Scientist: The target is a bacterial IPT/TIG domain-containing protein, with this sequence: MRKLAATIVIMLIASCGGSGLDPYPNDVPTHSPPLITRIDPESASPGDTVTIYGLGYSIIPAYNLVTFGSVSAVADSYDFLDPGSDGEFEILTVVIPDDVEAGINPVMVTVHRITSNDDVSIDIIP

The starting antibody Fv is: VH: EVQLLESGGGLVQPGGSLRLSCAASGFTLSEYPFSWVRQAPGKGLEWVSAIIEPANATYYADSVKGRFTISRDNSKNTLYLQMNSLRDEDTAVYYCAKLNVYHNRLFISDWGQGTLVTVSS VL: DIQMTQSPSSLSASVGDRVTITCQASQDRRGPVNWYQQRPGKAPKLLIFETSRLGTGVPSRFSGSGSGTDFTFTISSLQPEDIATYYCQQYKNNKWTFGQGTKLEIK

Backbone model:
Amino acid sequence: MRKLAATIVIMLIASCGGSGLDPYPNDVPTHSPPLITRIDPESASPGDTVTIYGLGYSIIPAYNLVTFGSVSAVADSYDFLDPGSDGEFEILTVVIPDDVEAGINPVMVTVHRITSNDDVSIDIIP
Amino acid sequence: EVQLLESGGGLVQPGGSLRLSCAASGFTLSEYPFSWVRQAPGKGLEWVSAIIEPANATYYADSVKGRFTISRDNSKNTLYLQMNSLRDEDTAVYYCAKLNVYHNRLFISDWGQGTLVTVSS
Amino acid sequence: DIQMTQSPSSLSASVGDRVTITCQASQDRRGPVNWYQQRPGKAPKLLIFETSRLGTGVPSRFSGSGSGTDFTFTISSLQPEDIATYYCQQYKNNKWTFGQGTKLEIK
């Protein structure tokens, strides 16, 4: 049986929030909203993987929340387009959630609580 | 001060189950991504699993997918690894790893001291 | 998937020597590399993140550089307490990949 030696450390009490002493605070600057330029394919079914083209996404897939109408999923992957063109420098892939309503659904990406344009849509086929 | 205390390791037979815990103090665990990383005796580091906030999306190495489950209990500020269908090759020291984000890049900022899991008949 | 290959697998050096360890990714994923130190019998510790940034409290004799598939970790003047195994690591698309490690010993 192994005993872990616990070191008693006197902790400074933070005034608010409890986590204010993180030595690696996230310093990501304020950024422009994500931009969606297109989605491929333009029609698909729940469970299918789609590619979302644009700009302003997070390189951490799980930080990109993709909304199909009123239903959301996190992105499965991120990559850089090489070569990129005309504001299409980044892609996300995402699986369409099972409970997305059939028909035309606007698609949005939210990164760090900032939401993209809503004028790109996908036609969901049952 | 960031502190991570793993527990739950021990000796278990092949096919058995074990649940590891990692109690966090000095910060709110649910505000950060976490990983489990393991190290077989005399071997290198191997990533096992991750949970990424705020959606709590979970990810697994192919070697453990379907057998291991990462989770956390925010009321106890504790990370868990449920390990089922254990195999000899799962024998390792298991580390709780606190991740941090800097310029949208992930790195392990803090490691626990590890807990030994031995799978042996 | 990315494989990370460190060179050398082990080395011996004298106190005061400059030590260089390389890490090569099997593909260019346009991601930074992190470096961790594991002293014998201890948990790993962060040294370098985002390829070249020092972790909190890490001595300035440690440094990192690189891009693409080729990354370098350097100790400018080896100290006795630097006996450890060193690991590079890269994250991309929900994959965490470690190098196999480089064991550093003092002559």

Colleague: All the structures and binding outcomes here are computed predictions, and none comes from an experiment.

Scientist: Numbering sequentially along each chain, would VH V101L with VL Y91F make the binder better?

Colleague: Probably not; predicted binding is far worse, so the starting design remains the parent. In CDR-H3, VH Val101 nestles against target Ile60 and Tyr63, whereas leucine trades Ile60 for target His112. VL residue 91, in CDR-L3, goes from grazing target Ile60 and Pro61 to resting on Ile60. The pose shifts, and VL Asn94 loses its hydrogen bond to the target Asp76 backbone. The longer leucine may fit poorly, though neither mutation is seen alone.

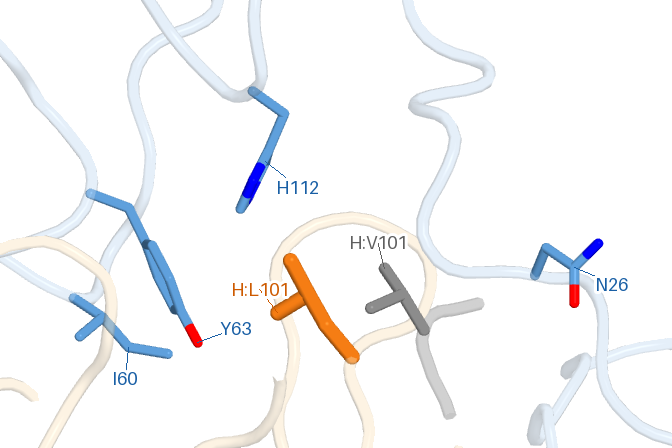
VH V101L near target Ile60, Tyr63 and His112, with the old side chain gray, the new one orange and target residues blue. Throughout, dashed lines are the polar contacts of just the one model drawn; the discussion ignores those that don't recur across predictions.

Scientist: Where does a candidate with VL R30N and N93L land relative to the parent?

Colleague: Far below it in the predictions. In the parent, VL Arg30 of CDR-L1 lies against target Phe80 and forms a salt bridge with Asp82, while VL Asn93 touches target Ser77 and hydrogen-bonds to the Tyr78 backbone. The candidate cannot be placed reliably, so I can only infer that removing the positive charge, the polar amide or both is costly.

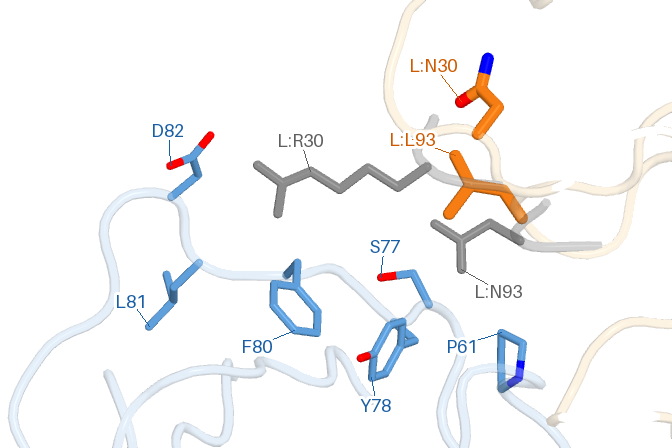
VL R30N and N93L, laid onto the parent's pose, near target Ser77, Tyr78, Phe80 and Asp82.

Scientist: How would VH V101Y with VL N94M change the interaction?

Colleague: It is expected to weaken greatly. The model settles on no trustworthy arrangement, leaving the new contacts unknown. Tyrosine may be too bulky for valine's place beside target Ile60 and Tyr63, and a methionine side chain is poorly suited to replace the bond from VL Asn94 to the target Asp76 backbone.

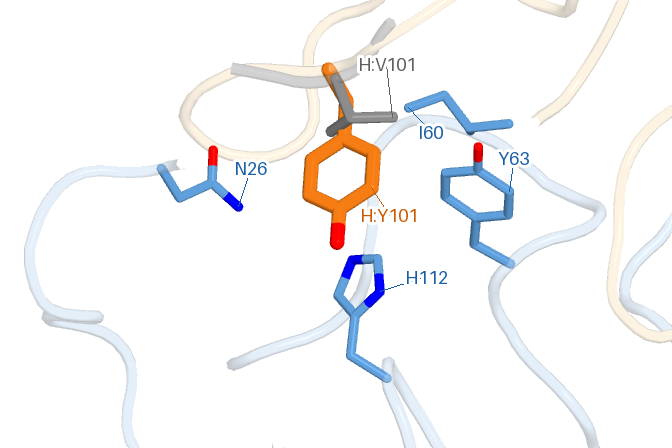
VH V101Y with target Asn26, Ile60, Tyr63 and His112.

Scientist: Consider VH A57P with N104D. Does that raise, lower or preserve binding?

Colleague: It raises predicted binding, and this candidate becomes the parent. In CDR-H2, VH Ala57 only brushes target Ala62 and Val74, while proline sets its ring against Val74. VH Asn104 touches target Ile59 and hydrogen-bonds to His112; aspartate keeps that bond and swaps the Ile59 contact for a bond to target Ser58. A carboxylate plausibly suits these hydrogen-bond donors, but either mutation could supply the gain.

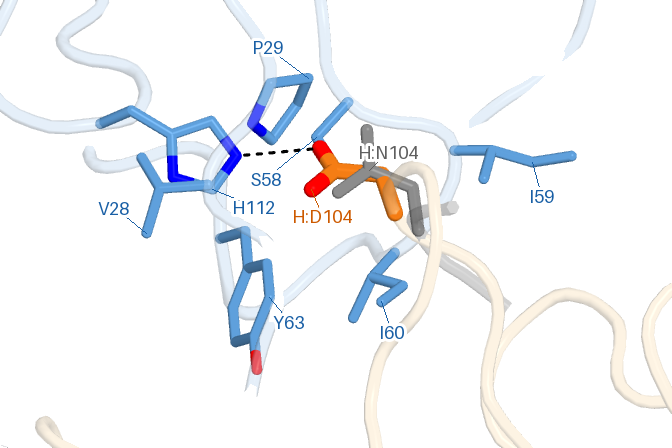
VH N104D among target Ser58, Ile59 and His112.

Scientist: Is VH D104L with S109Y something I'd regret ordering, binding-wise?

Colleague: Probably; modelled binding gets worse. VH Leu104 leans on target Tyr63 and His112 and bonds to Ser58 through its own backbone, but its side chain cannot hydrogen-bond. VH Ser109 touches target Tyr24, whereas tyrosine finds no stable partner. VH Tyr32 also lets go of target Asp22. The added nonpolar contact apparently fails to repay these losses.

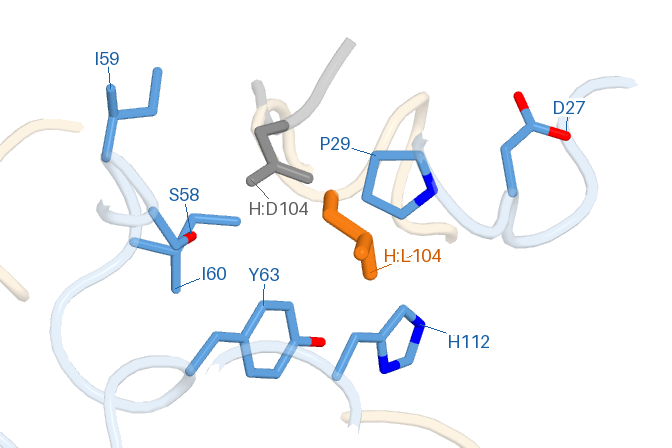
VH D104L beside target Ser58, Tyr63 and His112.

Scientist: Would VH N100D with VL K92Y improve the binder?

Colleague: Probably not; the prediction is about the same, so the parent stays. VH Asn100 hydrogen-bonds to target Asp22 and the Tyr24 backbone. Aspartate still touches Tyr24, but loses those bonds and brings a like charge near Asp22. VL Tyr92 exchanges lysine's bond to the target Tyr78 backbone for one to Asp79, plus contact with Phe80. A loss and a gain may cancel, or both may be small.

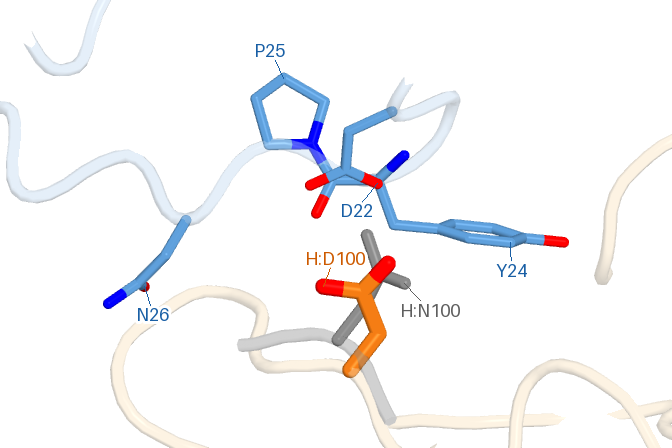
VH N100D next to target Asp22 and Tyr24.

Scientist: Where does VH Y32W with F107D fall against the parent?

Colleague: Far below it, as computed. VH Tyr32, in CDR-H1, hydrogen-bonds to target Asp22 and the Ser19 backbone, and VH Phe107 rests on target Tyr24. Neither replacement holds a lasting contact, and the binder shifts position. Tryptophan lacks the hydroxyl, and aspartate puts charge where aromatic rings meet, so both are plausible culprits.

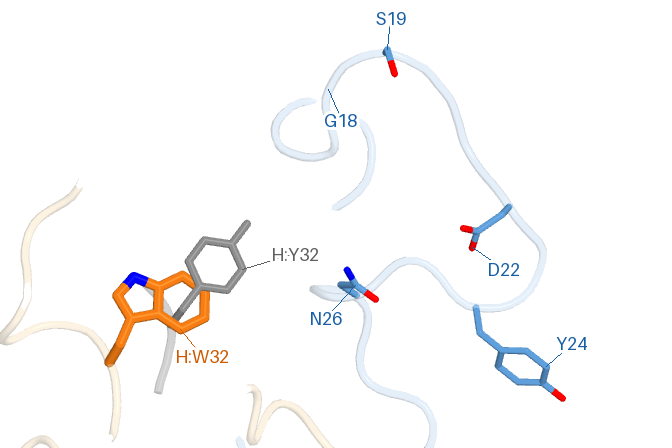
VH Y32W near target Ser19, Asp22 and Asn26.

Scientist: What would VH N100S with D104Y do to the interaction?

Colleague: It is predicted to weaken it sharply. VH Ser100 retains the contacts with target Tyr24 but drops the bond to Asp22. VH Tyr104 lies against target Pro29, giving up aspartate's bonds to Ser58 and His112. Taken with the leucine candidate, this suggests that VH 104 prefers a small polar side chain, although both carry another mutation.

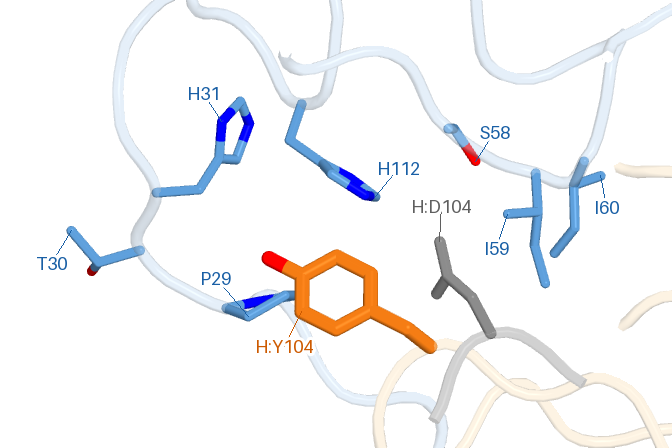
VH D104Y with target Pro29, Ser58 and His112.

Scientist: Take VH H103N with VL R29G. Does binding rise, fall or hold?

Colleague: It holds in the model, and the parent is kept. VH His103 has no consistent partner, while asparagine bonds through its backbone to target Asp27. VL Arg29 only skims target Phe80, and glycine loses even that. VH Asp104 gains a bond to the target Ile59 backbone, yet the added bonds bring no clear benefit.

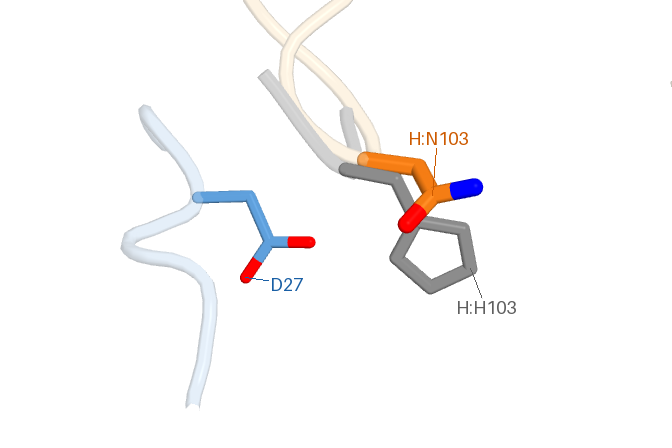
VH H103N beside target Asp27.

Scientist: Would I regret ordering VL Y91F with K92Y?

Colleague: Not really; predicted binding is about unchanged, though neither mutation is carried forward. Either ring at VL 91 covers target Ile60 and Pro61, so the hydroxyl seems dispensable, which casts suspicion on VH V101L in the first candidate. VL Tyr92 keeps the bond to the target Tyr78 backbone, adds one to Asp79 and spreads over Ile59, Tyr78 and Phe80. Meanwhile VH Tyr32 and Asn100 lose contacts with target Asp22, perhaps offsetting that.

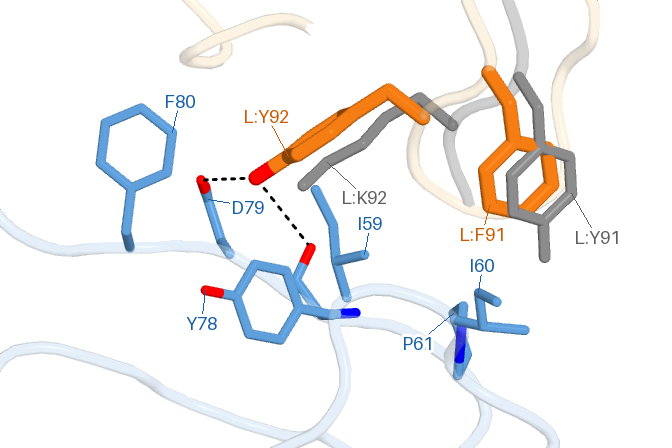
VL K92Y and Y91F among target Ile59, Ile60, Pro61, Tyr78, Asp79 and Phe80.

Scientist: Would VH P54L with A55M make a better binder?

Colleague: Probably, yes; computed binding improves, and this is the new parent. In CDR-H2, VH Pro54 has no stable contact and VH Ala55 scarcely reaches target Val74. Leucine now meets target Tyr63, and methionine stretches across Leu65, Ala73 and Val74 on the target's strands. The longer nonpolar side chains probably bury a hydrophobic patch that the short ones leave open, though their shares cannot be separated.

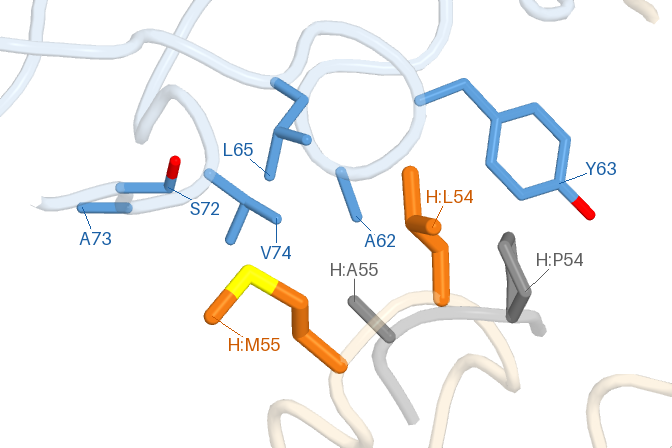
VH A55M and P54L by target Tyr63, Leu65, Ala73 and Val74.

Scientist: Where does VH Y32T with L106V stand relative to that parent?

Colleague: Far below it, by prediction. Threonine at VH 32 loses tyrosine's hydrogen bond and packing with target Asp22, presumably because it is too short. VH Val106 still touches target Ile60, as leucine does. Elsewhere, the bonds from VH Asp104 to target His112 and from VL Asn94 to the target Asp76 backbone disappear, so the damage may extend beyond the mutated sites.

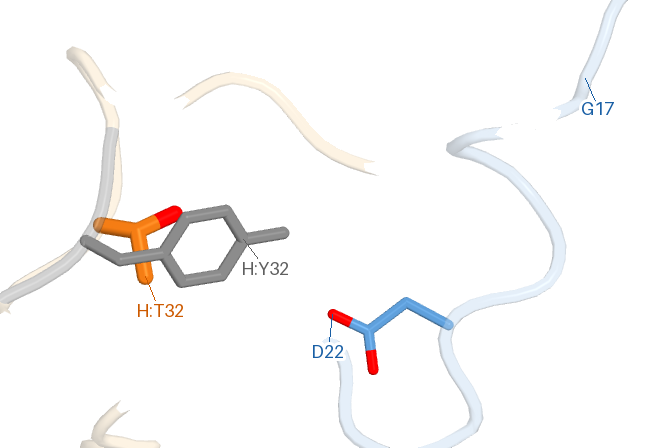
VH Y32T near target Gly17 and Asp22.

Scientist: How would VH Y32G with VL N94D affect the interaction?

Colleague: The model says it would weaken. Glycine has no side chain to offer target Asp22. VL Asp94 loses asparagine's bond to the target Asp76 backbone, plausibly because a carboxylate cannot donate a hydrogen bond and is unwelcome beside another acid. Neither new residue stays in touch with the target.

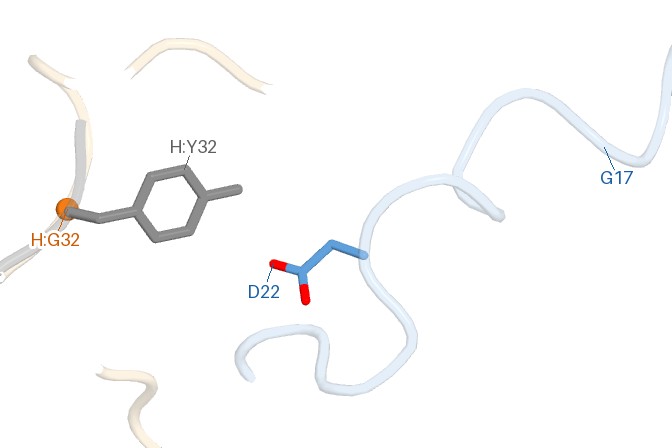
VH Y32G with target Gly17 and Asp22.

Scientist: Consider VH Y102L with VL N94Y. Is binding raised, lowered or preserved?

Colleague: Lowered, in the prediction. VH Tyr102 grazes the target loop from Pro25 to Asp27, and leucine settles against Asp27, while VH Val101 loses target Asn26. VL Tyr94 lies on target Asp76 without the backbone bond. Every candidate replacing VL Asn94 so far fares worse, which hints that its amide matters, though it never changes alone.

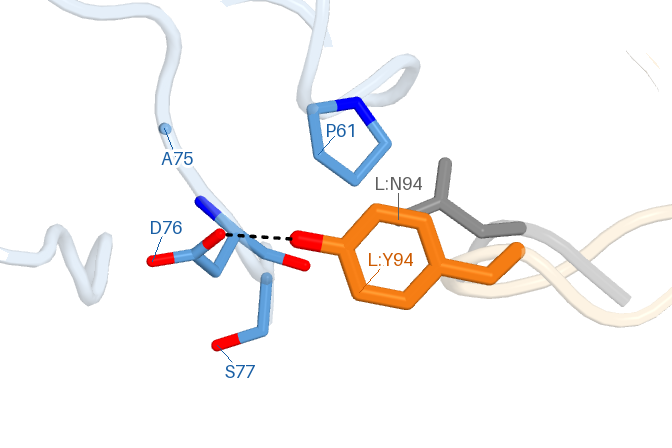
VL N94Y beside target Pro61, Asp76 and Ser77.

Scientist: Is VH P33D with I52F an order I'd regret?

Colleague: No, it improves predicted binding and becomes the parent. VH Pro33, in CDR-H1, hardly meets target Tyr63, whereas aspartate hydrogen-bonds to it. VH Phe52 covers Ala62 and Tyr63 in the target's helix, as isoleucine does, and VH Glu53 gives up its contacts with Tyr63. That tyrosine may be better served by a new acceptor for its hydroxyl and an aromatic neighbour for its ring.

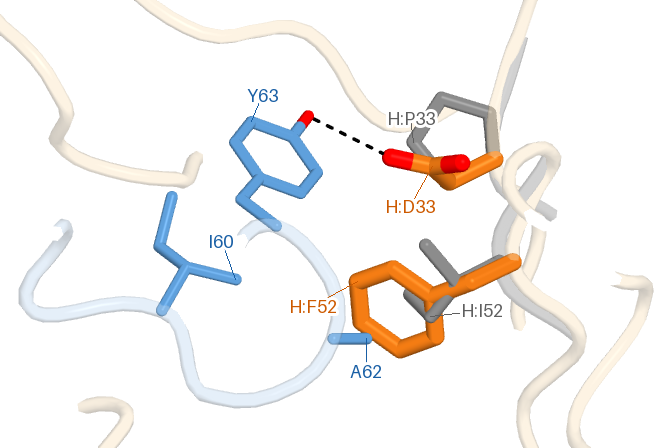
VH I52F and P33D around target Ile60, Ala62 and Tyr63.

Scientist: Would VH D33M with L54Y make the binder better?

Colleague: Probably not; it looks far worse in the model. VH Met33 touches target Tyr63 without aspartate's hydrogen bond, although VH Glu53 regains its own. VH Leu54 spans target Tyr63, Leu65 and Val74, but tyrosine reaches only Leu65. VH Phe52 also loses target Tyr63, and VH Met55 loses target Ser72 and Ala73, suggesting that the added bulk disturbs the fit of CDR-H2.

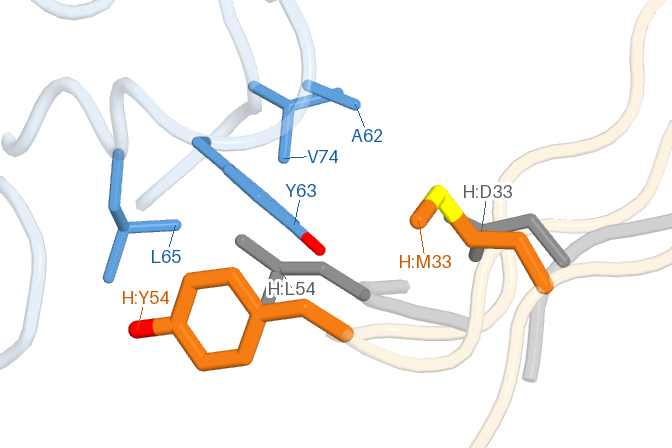
VH L54Y and D33M near target Tyr63, Leu65 and Val74.

Scientist: Which design comes out best overall?

Colleague: The one carrying VH P33D, I52F, P54L, A55M, A57P and N104D, with VL unchanged. It is predicted to bind far better than the start, and its interface is modelled with confidence. Its sequence is: VH: EVQLLESGGGLVQPGGSLRLSCAASGFTLSEYDFSWVRQAPGKGLEWVSAIFELMNPTYYADSVKGRFTISRDNSKNTLYLQMNSLRDEDTAVYYCAKLNVYHDRLFISDWGQGTLVTVSS VL: DIQMTQSPSSLSASVGDRVTITCQASQDRRGPVNWYQQRPGKAPKLLIFETSRLGTGVPSRFSGSGSGTDFTFTISSLQPEDIATYYCQQYKNNKWTFGQGTKLEIK

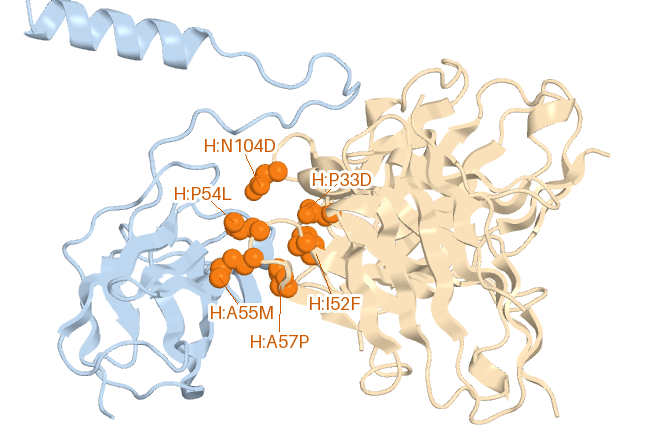
The whole final complex, with the target pale blue, the binder pale orange and the side chains that differ from the start as orange spheres.

Scientist: So what does this target want from a binder?

Colleague: The predictions favor nonpolar coverage of target Ala62, Tyr63, Leu65 and Val74, supplied by VH Phe52, Leu54, Met55 and Pro57. They also favor short hydrogen-bonding side chains: VH Asp33 for target Tyr63, and VH Asp104 for target Ser58 and the Ile59 backbone.

They support keeping VH Tyr32 on target Asp22, compact VH Val101 beside target Tyr63, and VH Leu106 with a ring at VL 91 over target Ile60. Target Tyr24 sits among aromatics, VH Phe107 and VL Phe49. VL Asn93 and Asn94 offer amides to the target backbone, while VL Arg30 and Lys92 pair with target Asp82 and Asp79, though tyrosine appears tolerated at VL 92.

Because the mutations come in pairs, each preference is an inference. Still, the predictions argue against enlarging VH 101, putting leucine or tyrosine at VH 104, crowding VH 33 and 54, placing an acid at VH 107, or replacing VH Tyr32 or VL Asn94. Extra nonpolar surface seems to help most where it covers an open hydrophobic patch and leaves these polar anchors in place.